Client: How does a nanobody grip a helical surface where greasy side chains, which favor burial, sit among acidic ones, which need water or hydrogen bond partners? My target is the UPF0102 protein GX755_04720 from Bacillota.

Target sequence: MKDKMKDKRKQTGQLGEEIALAYLLDQGYRLLTRNYQCSLGEVDLIVAKQDTLVFVEVRTRHGVRYGSPEESVSRTKRDRVRRVAQYYLKSYSNKDVPIRFDVVGIALGSQNEVVKLNHIQGAF

Starting nanobody: EVQLVESGGGLVQAGGFLRLSCELRGSTSSSPPVAWFRQAPGKEREFVAGMLVSAYYAEFVKGRFTISRDNAKSTVYLQMSSLKPEDTAIYFCARVNFVNFSWREDAAEYWGRGTQVTVSS

In silico complex, binder last:
Amino acid sequence: MKDKMKDKRKQTGQLGEEIALAYLLDQGYRLLTRNYQCSLGEVDLIVAKQDTLVFVEVRTRHGVRYGSPEESVSRTKRDRVRRVAQYYLKSYSNKDVPIRFDVVGIALGSQNEVVKLNHIQGAF
Amino acid sequence: EVQLVESGGGLVQAGGFLRLSCELRGSTSSSPPVAWFRQAPGKEREFVAGMLVSAYYAEFVKGRFTISRDNAKSTVYLQMSSLKPEDTAIYFCARVNFVNFSWREDAAEYWGRGTQVTVSS
Repeated sequence: MKDKMKDKRKQTGQLGEEIALAYLLDQGYRLLTRNYQCSLGEVDLIVAKQDTLVFVEVRTRHGVRYGSPEESVSRTKRDRVRRVAQYYLKSYSNKDVPIRFDVVGIALGSQNEVVKLNHIQGAF
Repeated sequence: EVQLVESGGGLVQAGGFLRLSCELRGSTSSSPPVAWFRQAPGKEREFVAGMLVSAYYAEFVKGRFTISRDNAKSTVYLQMSSLKPEDTAIYFCARVNFVNFSWREDAAEYWGRGTQVTVSS
């Protein structure tokens, strides 16, 4: 039972991440890496647009009558993503690059159709 | 105005190959979701393949078709192989709306006029 629930959440998260990445590419962002992991944590997407390096947290859920998906990024998670970003920058060629932290919130309907997509630039 | 132009359809024998092209014109979007649908005579229009970041396929494709994208040419391709008579249909490309994204035809915001594929036995 728990394994089926965990697999379903993983599949939902993977679909949301695909939609978020496709959206960002359509908006002129370039993908640098996805699912970046280090000892300090992980970040869903690292993208760039013009001079700015953007670390993106993707939040996906079913339904829309509860709060927005993007509002569910906890302070602990935001702090973790900031630490991961600093770790990533140690190996980045331009260490003075402007950085930004975004959230893309995606609400899916019962057949996995997108009901709402919200991109919050500079969310944290 | 956004316009989708399909090409590459034709008559082929069973087991044959075709490559369909869909050129997206009049859009400043760099990477919209695009799908191929088909409609056989007397049947409903059905999803064939879609291009998000990854490729998505209807179950009946079973590895016979490959969708790909060349953003520099604003073109999406459907490489069709091992064609069967039941693949005979008008093939349409569609630009899919992010706001109401799904691989159903009601999520399409722009349609091409279609290209005929006929597979003879």

Consultant: Every effect on binding here is a computational judgment drawn from a predicted structure, with neither structures nor outcomes measured. Numbering runs sequentially along each chain, not by an antibody scheme.

Initially, the binder's CDR1 loop meets target Leu25 through Ser30 and Ser31. In CDR2, Leu52 and Val53 cover the target helix around Ala22, while Ser54 and Tyr56 hydrogen bond to target Glu18. In CDR3, Phe98 lies against target Ala22, Tyr23 and Asp26, Phe101 against Ile19 and Val114, and Ser102 against Glu113.

Client: What does S31K/L52N/S54R do?

Consultant: It ranks far worse than the start, which remains the incumbent. Binder Leu52, which covers target Glu18, Ile19 and Ala22, turns polar, and long cations replace the serines beside target Leu25 and Glu18. No reliable pose emerges, and the three effects cannot be separated.

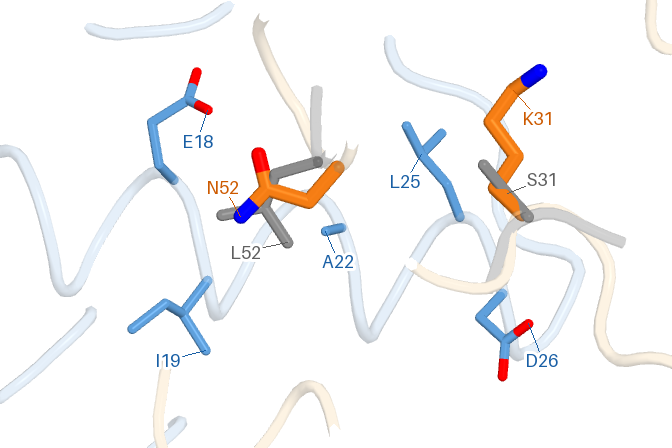
L52N and S31K laid onto the earlier pose near target Glu18, Ala22 and Leu25, with old side chains gray, new ones orange and target residues blue. In every panel, a dashed line is a polar contact in that particular model; the description keeps to bonds found in a majority of the models.

Client: And S29A/L52S/F101D?

Consultant: That is predicted to diminish binding greatly, leaving the binder's placement uncertain. Its Ser29 only grazes target Asp26, whereas Leu52 and Phe101 both rest on target Ile19, so losing their hydrophobic surface is the likelier cause.

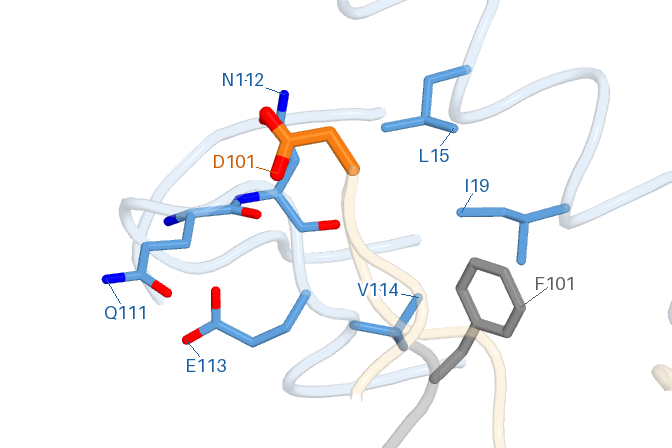
F101D laid onto the earlier pose, near target Ile19, Glu113 and Val114.

Client: How about S30K/S31F/L52Y?

Consultant: It ranks far worse, with no convincing complex. Bulky residues replace both serines that meet target Leu25, and tyrosine may crowd the helix where binder Leu52 fits. Any of these could be responsible.

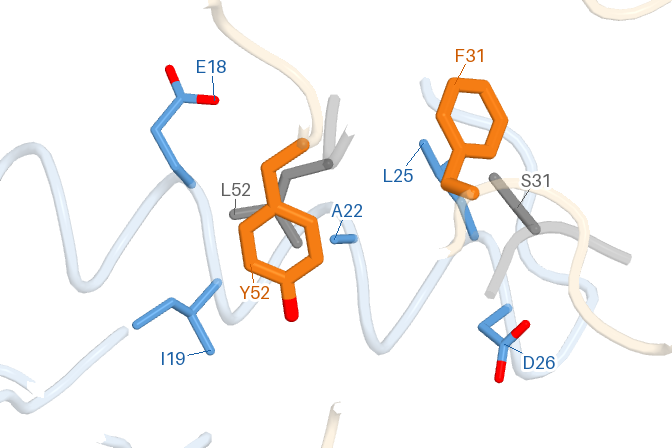
L52Y and S31F beside target Glu18, Ile19, Ala22 and Leu25.

Client: What happens with V99H in CDR3?

Consultant: It ranks better and becomes the incumbent. Binder Val99 has no consistent target contact, while histidine brushes target Tyr23, Val114, Val115 and Leu117. The ring's longer reach may help, though such light contacts don't fully explain the gain.

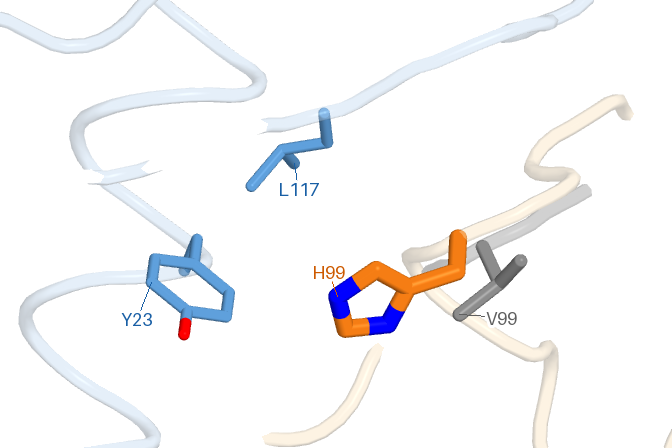
V99H with target Tyr23 and Leu117.

Client: With His99 carried forward, what about S29E/S30D/F101Q?

Consultant: Expect a much weaker binder, with no dependable pose. The incumbent's Ser29 hydrogen bonds to target Asp26, and its Ser30 to the backbone of target Leu25. Carboxylates there could repel that aspartate, while glutamine removes the ring covering target Ile19 and Val114.

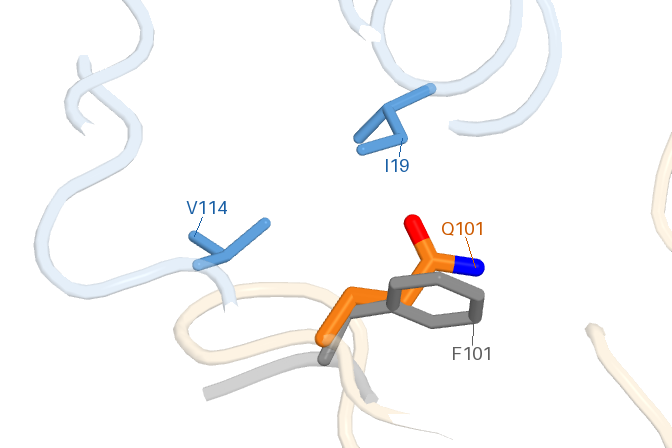
F101Q laid onto the earlier pose, beside target Ile19 and Val114.

Client: And V53A in CDR2?

Consultant: It ranks worse than the incumbent. Binder Val53 reaches target Glu18, Leu21 and Ala22, but alanine keeps only Leu21. Valine's two additional carbons apparently provide useful coverage of the helix.

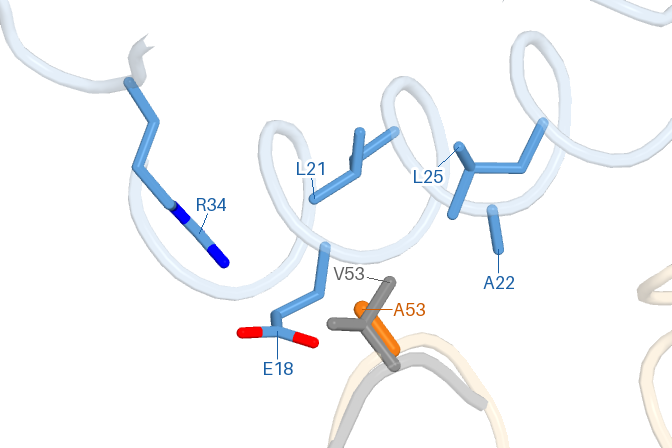
V53A near target Glu18, Leu21 and Ala22.

Client: How does S31G/S54G/F101H fare?

Consultant: This design ranks far worse and has no settled placement. Glycine removes the side chains meeting target Leu25 and Glu18 and can loosen loops, while histidine offers target Ile19 and Val114 a more polar ring. Which matters most is unresolved.

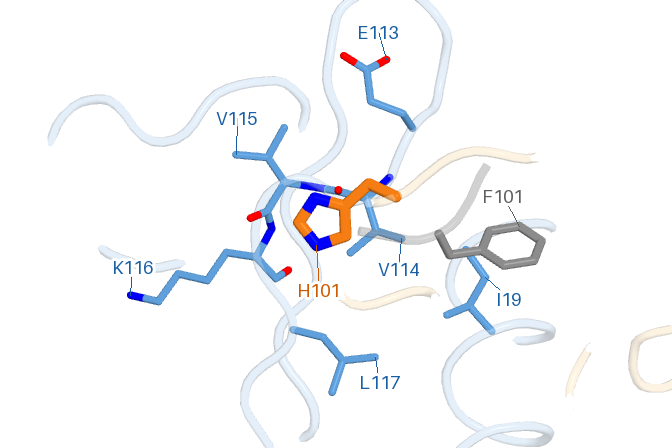
F101H laid onto the earlier pose, near target Ile19, Val114 and Leu117.

Client: What about F98Y in CDR3?

Consultant: It is predicted to diminish binding sharply. Tyrosine still lies against target Tyr23 and Asp26, and adds hydrogen bonds to Asp26 and Gln27. However, it loses target Ala22, and binder Ser31 loses its backbone hydrogen bond to Asp26. Accommodating the hydroxyl may shift the ring at a cost the new bonds cannot repay.

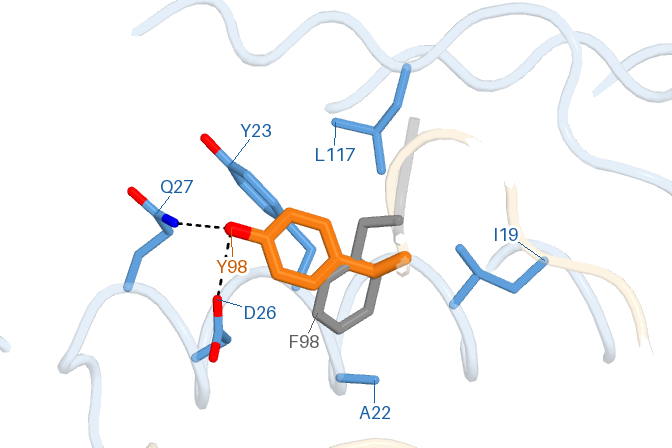
F98Y among target Ala22, Tyr23, Asp26 and Gln27.

Client: And P32N/H99M/F101N?

Consultant: It ranks far worse, without a trustworthy pose. Binder Pro32 in CDR1 only skims target Asp26, and binder His99 also makes light contacts. Losing the Phe101 ring from target Ile19 and Val114 is therefore plausible as the cause, although proline may also shape its loop.

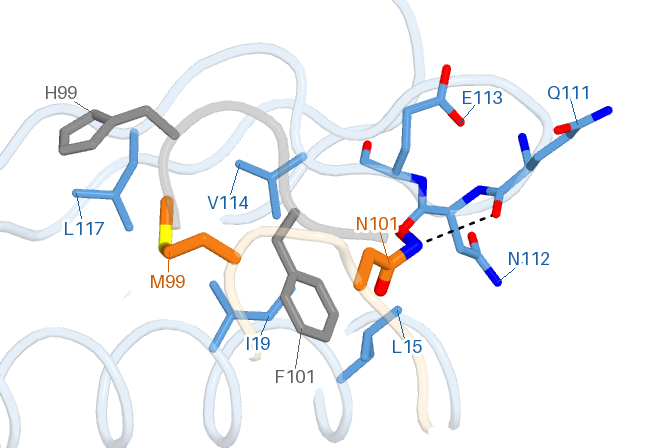
F101N and H99M near target Ile19, Val114 and Leu117.

Client: What comes of S31T/P32A/L52I?

Consultant: A much weaker binder is expected. Its Thr31 keeps target Leu25 and gains a hydrogen bond to the Ala22 backbone, while its Ala32 makes no lasting contact. Binder Ile52 holds target Glu18 and Ile19 but loses Ala22, which binder Val53 also loses. The bond from binder Ser30 to target Leu25 goes too. Branching nearer the backbone may change how the loops seat, but no mutation is isolated.

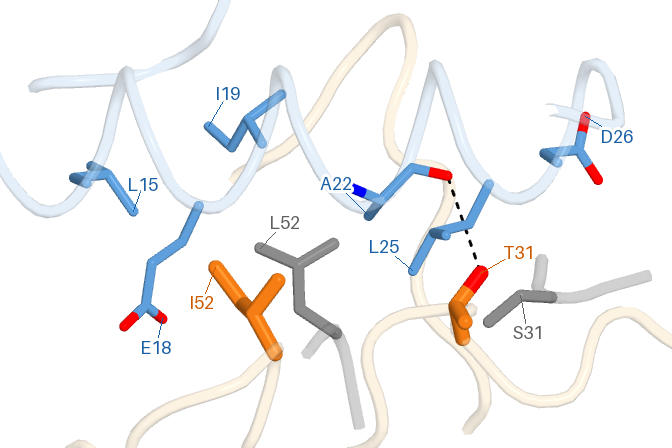
L52I and S31T with target Glu18, Ile19, Ala22 and Leu25.

Client: What does L52T do alone?

Consultant: It ranks far worse, and no clear binding pose remains. Threonine is shorter and more polar than leucine, and probably cannot cover target Glu18, Ile19 and Ala22 in the same way.

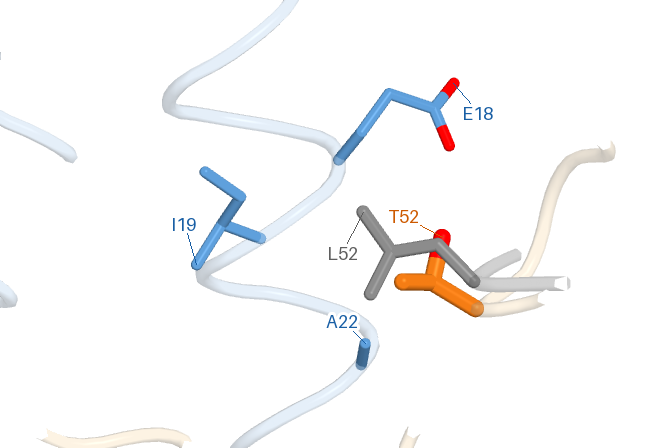
L52T beside target Glu18, Ile19 and Ala22.

Client: How about S102I in CDR3?

Consultant: That is predicted to diminish binding substantially. Both side chains rest against target Glu113, while over in CDR1 binder Ser31 loses its backbone hydrogen bond to target Asp26. A greasy group may suit the glutamate poorly, but the local contacts don't explain so large a drop.

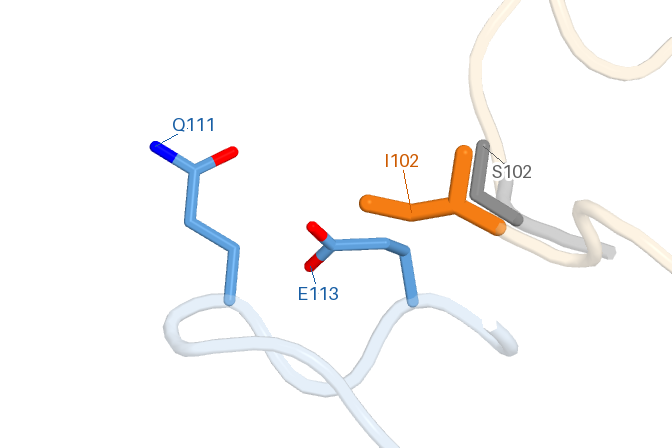
S102I near target Gln111 and Glu113.

Client: And L52A?

Consultant: It ranks far worse, with no reliable placement. Alanine is nonpolar but probably too short to span target Glu18, Ile19 and Ala22. Taken with threonine, this suggests that binder position 52 depends on leucine's reach.

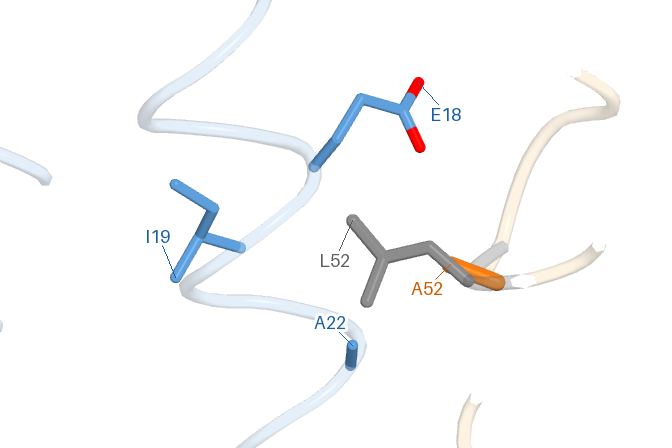
L52A facing target Glu18, Ile19 and Ala22.

Client: What about S29R/S54K/F101N?

Consultant: It is expected to be a far weaker binder. Cations replace the serines bonded to target Asp26 and Glu18, which looks complementary, but there is no credible pose to show salt bridges. The binder also loses its Phe101 ring, so charge cannot be judged separately.

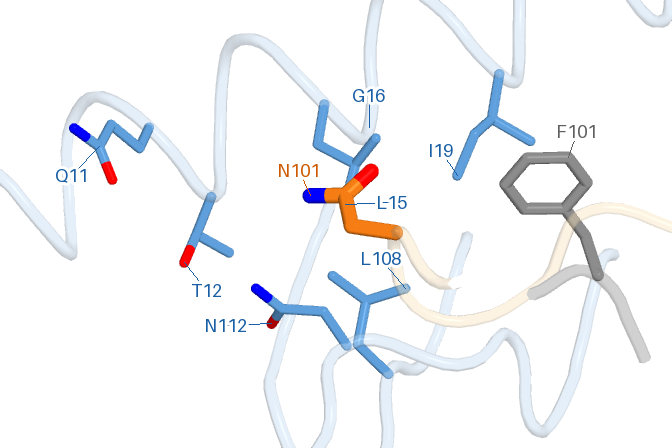
F101N laid onto the earlier pose, near target Leu15, Ile19 and Asn112.

Client: How does S30H/S31Y/V96I fare?

Consultant: It is predicted to boost binding and becomes the incumbent. Where binder Ser30 bonds to the backbone of target Leu25, His30 lies against target Asp26 and Gly28 and uses its own backbone to hydrogen bond with Asp26. Binder Tyr31 keeps the serine's Leu25 contact and backbone bond to Asp26, and adds packing against target Ala22 and Asp26. Binder Val53 also gains a backbone bond to target Glu18.

Broader coverage by CDR1 is a plausible reason. Position 96 in CDR3 makes no consistent target contact before or after, but could contribute indirectly.

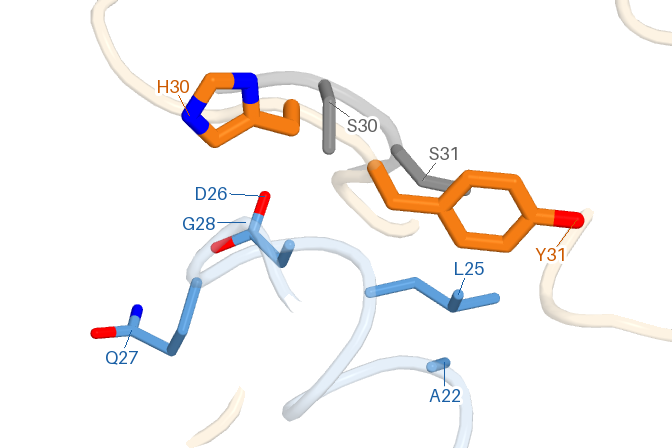
S30H and S31Y with target Ala22, Leu25, Asp26 and Gly28.

Client: On that incumbent, what does S54G do?

Consultant: It ranks about the same, so Ser54 stays. Glycine keeps the backbone hydrogen bond to target Glu18, while the serine's side-chain bond and the backbone bond from binder Val53 disappear. The hydroxyl seems dispensable in this setting.

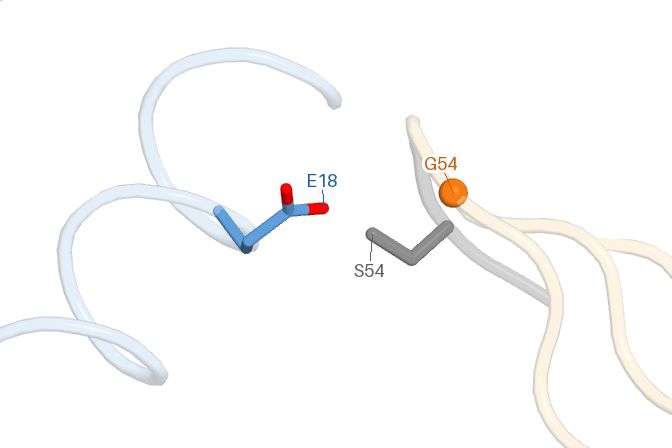
S54G beside target Glu18.

Client: Which design is best overall?

Consultant: The one carrying S30H/S31Y/V96I/V99H, which ranks far better than the start and has a confidently predicted interface.

Final sequence: EVQLVESGGGLVQAGGFLRLSCELRGSTSHYPPVAWFRQAPGKEREFVAGMLVSAYYAEFVKGRFTISRDNAKSTVYLQMSSLKPEDTAIYFCARINFHNFSWREDAAEYWGRGTQVTVSS

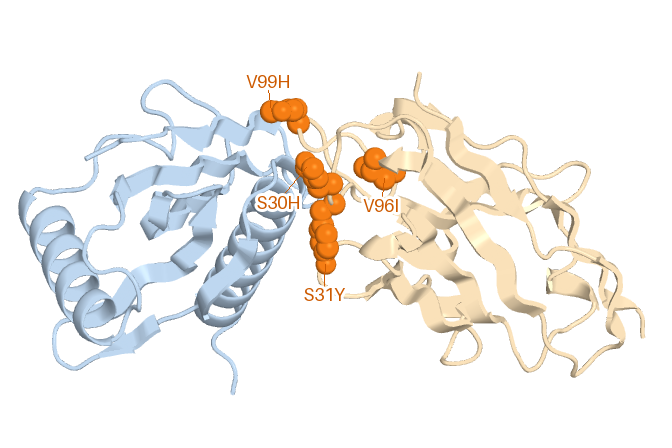
The whole final complex, with the target pale blue, the binder pale orange and the side chains of S30H/S31Y/V96I/V99H as orange spheres.

Client: So what does this target want from a binder?

Consultant: The predictions favor closely fitted nonpolar side chains around target Ala22. Single mutations support leucine at binder position 52, valine at 53 and phenylalanine at 98. Binder Phe101 also looks important, joining target Ile19 and Val114 and pairing its backbone with the latter, though its replacements always come with other mutations.

The target's acids are met by neutral hydrogen bond donors, often from the backbone. Binder Val53, Ser54 and Tyr56 serve target Glu18, while binder Ser29, His30 and Tyr31 serve target Asp26. In the binder, His30, Tyr31 and Ile96 are favored as a set, and His99 on its own.

The predictions argue against shrinking binder positions 52 or 53, adding a hydroxyl at 98, placing isoleucine at 102 and, less certainly, making 101 polar. They also disfavor trading packing for hydrogen bonds: designs that gain a bond while giving up packing on target Ala22 rank far worse.